Side chains at the interface of a minibinder and ArdA

The surface covered by our binder brought together aromatic and aliphatic side chains from a helix, the loop beside it, strands from both ends of the chain, and a scattering of charges. It belonged to the antirestriction protein ArdA from Thermoanaerobacterales.

The target sequence, possibly one domain of that protein, was: MHGTIFQLEEKPLRFEEDFACEEDFYEGFVGIIADYVSEDVNKEEEINYFITYLGKYGIIYNSEEQSIVFPEGFKAKYFSERFLKLKKIIEDLIIEEFSTDSTKVWILKNLIEEKYGIYIYHKGSWRTFDEFVRYNLKEGQEYYIGTVLDYHF

We started from this helical minibinder of 81 residues: GRHLSPEEKDRLEARLHQRFGIDPREHSANLALAVDFYRMHGQQGTDAEQKRRFRSAIAVYLPDFVDRSNAILEVFREAFQ

Predicted complex (target, then binder):
Amino acid sequence: MHGTIFQLEEKPLRFEEDFACEEDFYEGFVGIIADYVSEDVNKEEEINYFITYLGKYGIIYNSEEQSIVFPEGFKAKYFSERFLKLKKIIEDLIIEEFSTDSTKVWILKNLIEEKYGIYIYHKGSWRTFDEFVRYNLKEGQEYYIGTVLDYHF
Amino acid sequence: GRHLSPEEKDRLEARLHQRFGIDPREHSANLALAVDFYRMHGQQGTDAEQKRRFRSAIAVYLPDFVDRSNAILEVFREAFQ
């Protein structure tokens, strides 16, 4: 399977050293999440997939700058469907399932800690898009897209 | 359970696409979670317990394919031999 890594930064990327590369993922990402990482991507195609996916959450994309603004209320809107799904799983869970072998507990764990999908490189480190949205994202801030990488898993 | 090699994962992915129309572009993350589930939990218990547990996982990760869960399970079993 293949996934995508997007570098997002709060300032325009201007110099070669501003851009992430494959090397930035050799320690901790390759061998944990991915089998390998590659710069051999169609950047424009992957950006179009990303902005189309985010479109339902009302992002503002500037194609000239290759930048994204996540509007006020984005965090709540993004997590809303997931939150309701988690609540339903917990409501349906009984103590015997929670305390013993349970497909439901495993599913619940992996819905909270999404291992695969879109990754964000931001300020020198990688995290899931969920972690970026929850812990890093400033709604209303302009984010510039830098390097786009493929990862195999 | 054992870990599949990158090549084994690609073959499993291709076979699931060919037999069931599970498009890896649409389902890559959820397919990987199904593979992880099978490796960690899918081989335990009786055949009936395995089928029930696997169907529960497919209902979450690949819901459009849940009616084919027994046939998908056989492909997973072959891949992990």

Every structure, and every judgment that binding rose, fell or held, was computed rather than measured. Each variant was made from the running best and compared with it.

1. We began with D10I, in the binder's first helix, where Asp10 made a hydrogen bond to the target's His152. The variant was thought to leave the binder less able to bind ArdA. The isoleucine could not be placed with confidence, but its side chain cannot form hydrogen bonds, so losing that polar link was a plausible cause. We kept the aspartate.

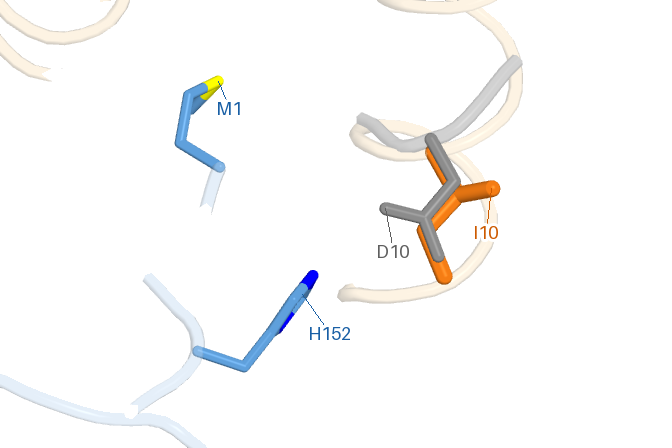
D10I beside the target's Met1 and His152, with the old side chain in gray, the new one in orange and target residues in blue. In every panel, a dashed line is a polar contact in that particular model; the text counts only contacts that most of the models share.

2. Next door, K9A replaced a lysine that formed a salt bridge with the target's Asp35 and lay against its Phe153. Per the model, this probably did little to affinity. Ala9 only grazed the target's Met1. The binder's Ser28 lost contact with Met1, and a hydrogen bond to the Met1 backbone passed from the binder's Glu13 to its Asp10. The salt bridge seemed dispensable here, and the starting design remained the running best.

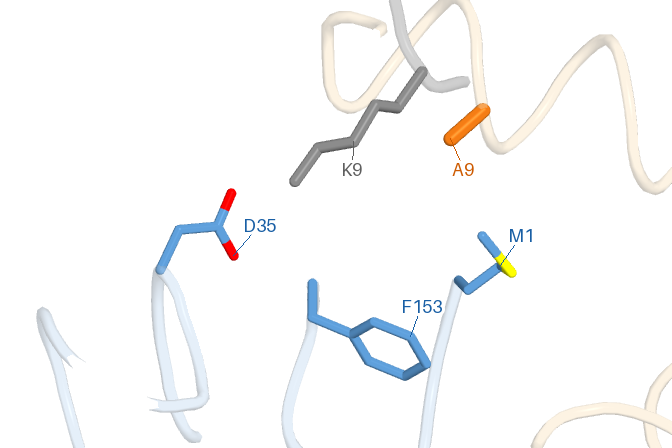
K9A with the target's Met1, Asp35 and Phe153.

3. In the third helix, R53K changed an arginine that was paired with the target's Asp101. Our model suggested that recognition was essentially unaffected. Lys53 kept the charge but not the salt bridge, merely brushing the target's Thr103, and the binder's Ser28 lost its hydrogen bond to the backbone of the target's His2. Apparently this charge pair also contributed little. Arg53 stayed.

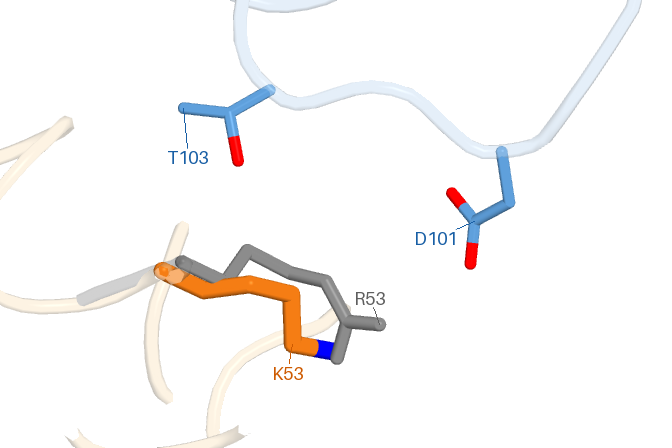
R53K with the target's Asp101 and Thr103.

4. Further along that helix, Y61F removed the hydroxyl from a tyrosine resting on the target's Trp106. With it in place, predicted binding rose. Phe61 touched both Trp106 and Ile107, while the binder's Val60 gained contact with the target's Leu111 and a backbone hydrogen bond to its Lys85. A wholly nonpolar ring probably suited this greasy patch better, even though the binder's Lys9 let go of Asp35 and Phe153. This became the running best.

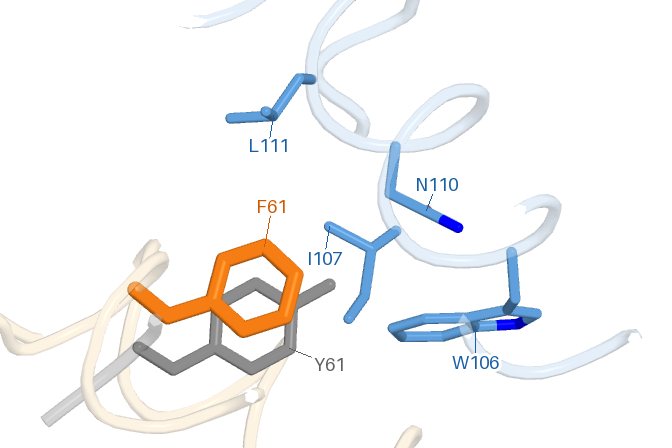
Y61F among the target's Trp106, Ile107, Asn110 and Leu111.

5. In the second helix, A32G removed a methyl group that sat against the target's Tyr116 and Phe153. This variant was predicted to leave the binder far better able to bind. Gly32 only skimmed those rings and Met1, but the binder's Lys9 recovered its contacts with Asp35 and Phe153, and its Asp36 gained a salt bridge to the target's Lys115. Glycine usually costs a helix some stability, so the likely reading was that even a methyl crowded this spot, and removing it let the neighbors settle. We carried A32G forward.

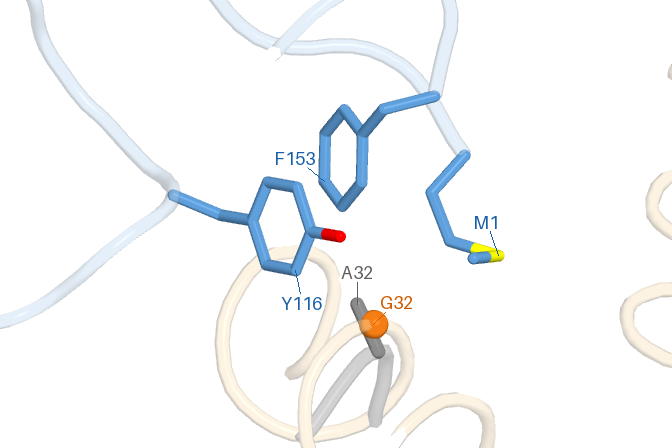
A32G facing the target's Met1, Tyr116 and Phe153.

6. L31V shortened the adjacent leucine, which leaned on the target's Met1. Per the model, affinity probably stayed about where it was. Valine still reached Met1, suggesting that either aliphatic side chain could serve. The running best did not change.

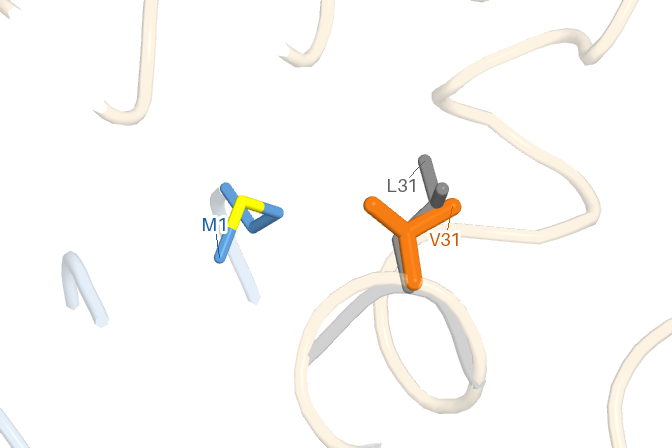
L31V next to the target's Met1.

7. L31V/A57V combined that substitution with one in the third helix. Leu31 lay on the target's Met1, while Ala57 scarcely reached its Ile107. Our model suggested that the pair enhanced recognition. Val31 held on to Met1, and Val57 nestled against the target's Trp106 and Ile107. The binder's Phe61 gained Leu111 and its Lys9 gained Met1, though its Asp36 left Trp106 and its Phe37 left Ile107. Since L31V alone had been neutral, the benefit probably came from Val57 filling a hydrophobic gap. Both substitutions joined the running best.

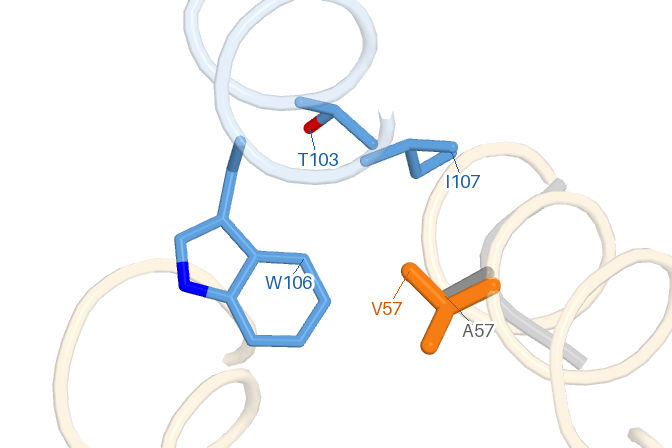
A57V with the target's Thr103, Trp106 and Ile107.

8. L33F put an aromatic ring in place of a second-helix leucine that contacted the target's Trp106, Asn110 and Tyr116. With this substitution, computed binding fell. Phe33 kept Tyr116 but traded the other two for Glu114 and Lys115. The ring may have fitted the leucine's space poorly, ending up beside charged residues less suited to it. We retained Leu33.

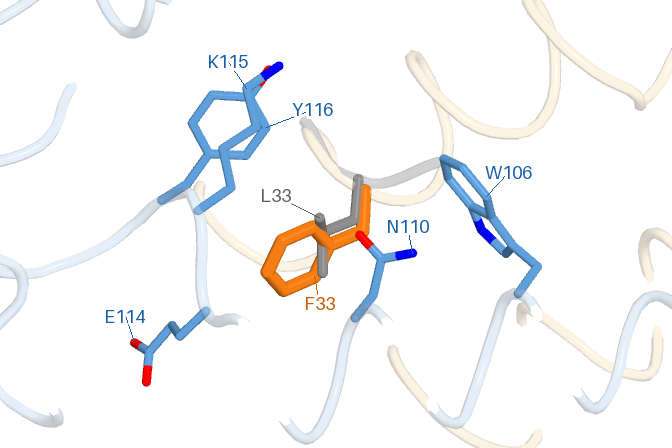
L33F with the target's Trp106, Asn110, Glu114, Lys115 and Tyr116.

9. F61V replaced the ring that by now lay across the target's Trp106, Ile107, Asn110 and Leu111. The variant was expected to leave the binder less able to bind. Val61 made no lasting contact with the target, and the binder's Arg53 slipped off Thr103. Valine was nonpolar but presumably too short to span the patch, so Phe61 stayed.

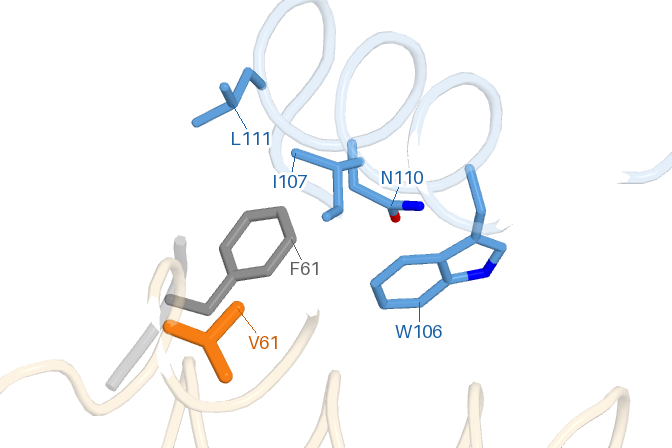
F61V with the target's Trp106, Ile107, Asn110 and Leu111.

10. R25K changed a second-helix arginine that formed a salt bridge with the target's Glu46 and rested on its Tyr49. Per the model, this probably left affinity much the same. Lys25 lost the bridge and made only glancing contact with Tyr49, which suggested that these interactions carried little weight. The substitution was not kept.

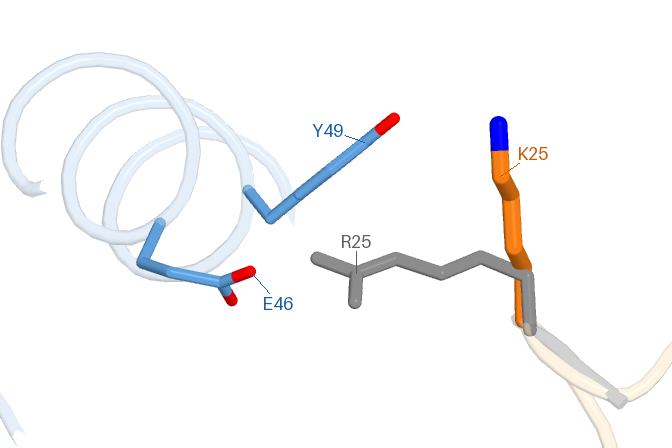
R25K beside the target's Glu46 and Tyr49.

11. G32L/H41T altered two second-helix positions. Gly32 lay just within reach of the target's Met1, Tyr116 and Phe153, and His41 sat on its Trp106. Our model suggested that the pair greatly hindered recognition. Leu32 pressed against all three of the glycine's neighbors, while Thr41 found no stable partner. The binder's Lys9 lost Asp35 and Phe153, and its Ser28 lost Met1. Crowding at position 32 would fit the earlier alanine result, but losing the histidine's contact could also have mattered, and we could not separate the two. Neither was carried forward.

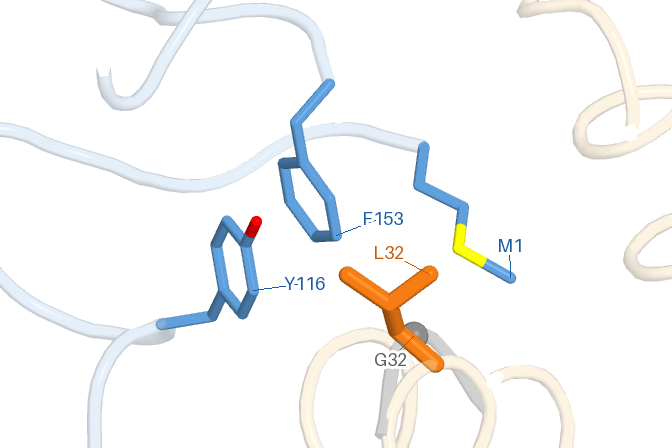
G32L facing the target's Met1, Tyr116 and Phe153.

12. R53K came up again, now in a binder whose Arg53 rested on the target's Thr103 with no salt bridge. With lysine in place, predicted binding stayed about level. Lys53 made the same contact, probably because both residues offer a similar aliphatic stalk. The running best kept its arginine.

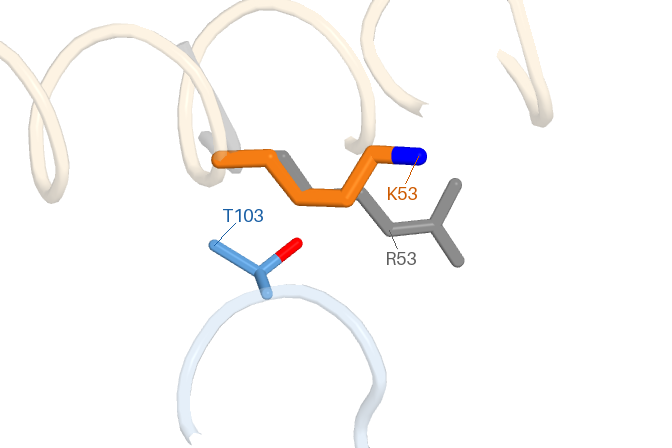
R53K next to the target's Thr103.

13. V75E introduced a charge in the fourth helix, at a valine with no persistent target contact. The variant was predicted to leave the binder about as able to bind as before. Glu75 also stayed clear of the target, which likely explained the indifference. We kept Val75.

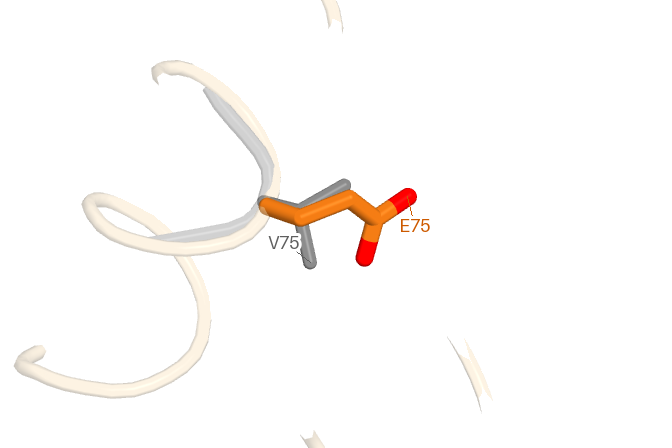
V75E, with no target residue near enough to be drawn.

14. R53G/V60W made two substitutions in the third helix. Arg53 touched the target's Thr103, while Val60 lay against its Ile107 and Leu111 and made a backbone hydrogen bond to its Lys85. Per the model, the pair probably lowered affinity. Gly53 hardly reached Thr103. Trp60 spread over the target's Lys85, Lys88, Ile89, Ile107 and Leu111, but the hydrogen bond was gone. The bulky ring may have disturbed the fit, or glycine may have loosened the helix; neither was tested alone. Both were dropped.

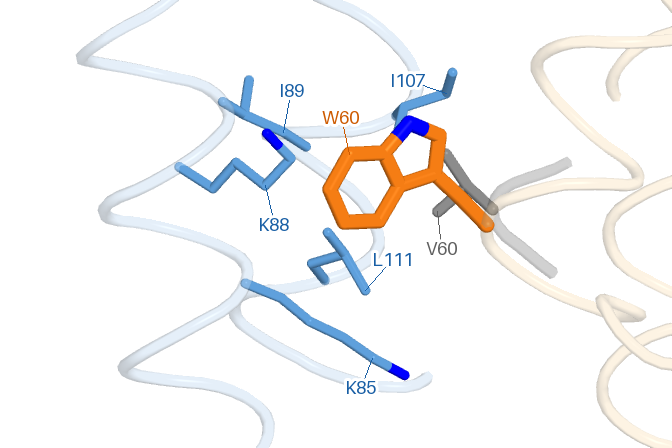
V60W among the target's Lys85, Lys88, Ile89, Ile107 and Leu111.

15. R53T put a short, uncharged residue in place of the arginine lying on the target's Thr103. Our model suggested no real effect on recognition. Thr53 preserved the contact, so neither length nor positive charge seemed necessary here. The running best was unchanged.

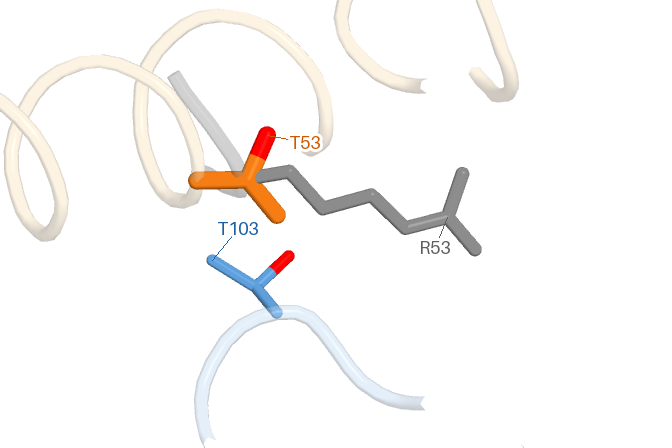
R53T next to the target's Thr103.

16. F61N exchanged the ring covering the target's Trp106, Ile107, Asn110 and Leu111 for a small polar amide. With asparagine in place, modelled binding fell. Asn61 had no settled contact with the target, and the binder's Leu33 came away from Trp106. As with valine, the likely cost was leaving the hydrophobic patch uncovered. Phe61 stayed.

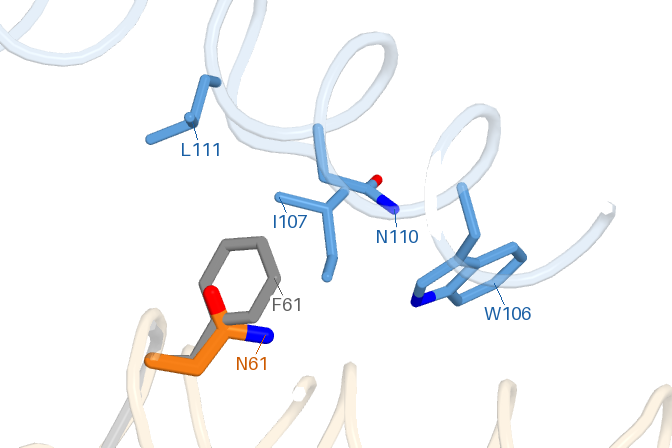
F61N with the target's Trp106, Ile107, Asn110 and Leu111.

The best design overall was variant 7, which carried L31V/A32G/A57V/Y61F. It was predicted to bind far better than the start, and its interface was modelled with confidence.

Its sequence was: GRHLSPEEKDRLEARLHQRFGIDPREHSANVGLAVDFYRMHGQQGTDAEQKRRFRSVIAVFLPDFVDRSNAILEVFREAFQ

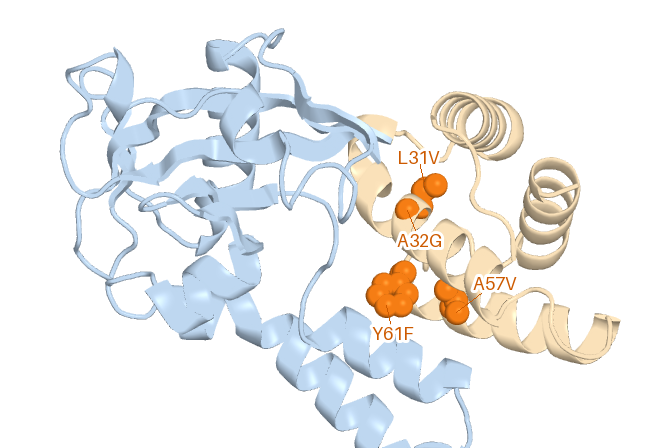
The whole final complex, with the target in pale blue, the binder in pale orange and the side chains that differ from the start as orange spheres.

So what did this target want from a binder? The predictions favored well-fitted nonpolar cover for the target's Trp106, Ile107 and Leu111. At binder position 61 that meant phenylalanine over tyrosine, valine or asparagine, supported by valine at 57 and the existing Val60. At 33 they favored leucine, reaching between the target's Trp106 and Tyr116, over phenylalanine. Opposite the target's Tyr116 and Phe153 they favored the least possible bulk, and glycine at 32 gave the largest predicted gain.

Among the binder's polar residues, the predictions favored keeping Asp10 to hydrogen-bond with the target's His152. Asp36 engaged the target's Lys115 and Tyr116, though it was never varied. Binder positions 9, 25, 31, 53 and 75 tolerated the single substitutions tried, even when a salt bridge was lost. The things to avoid, by these predictions, were isoleucine at 10, a small or polar residue at 61, and added bulk at 32 or 33. Tryptophan at 60, glycine at 53 and threonine at 41 remained suspect, having appeared only in pairs that fared worse.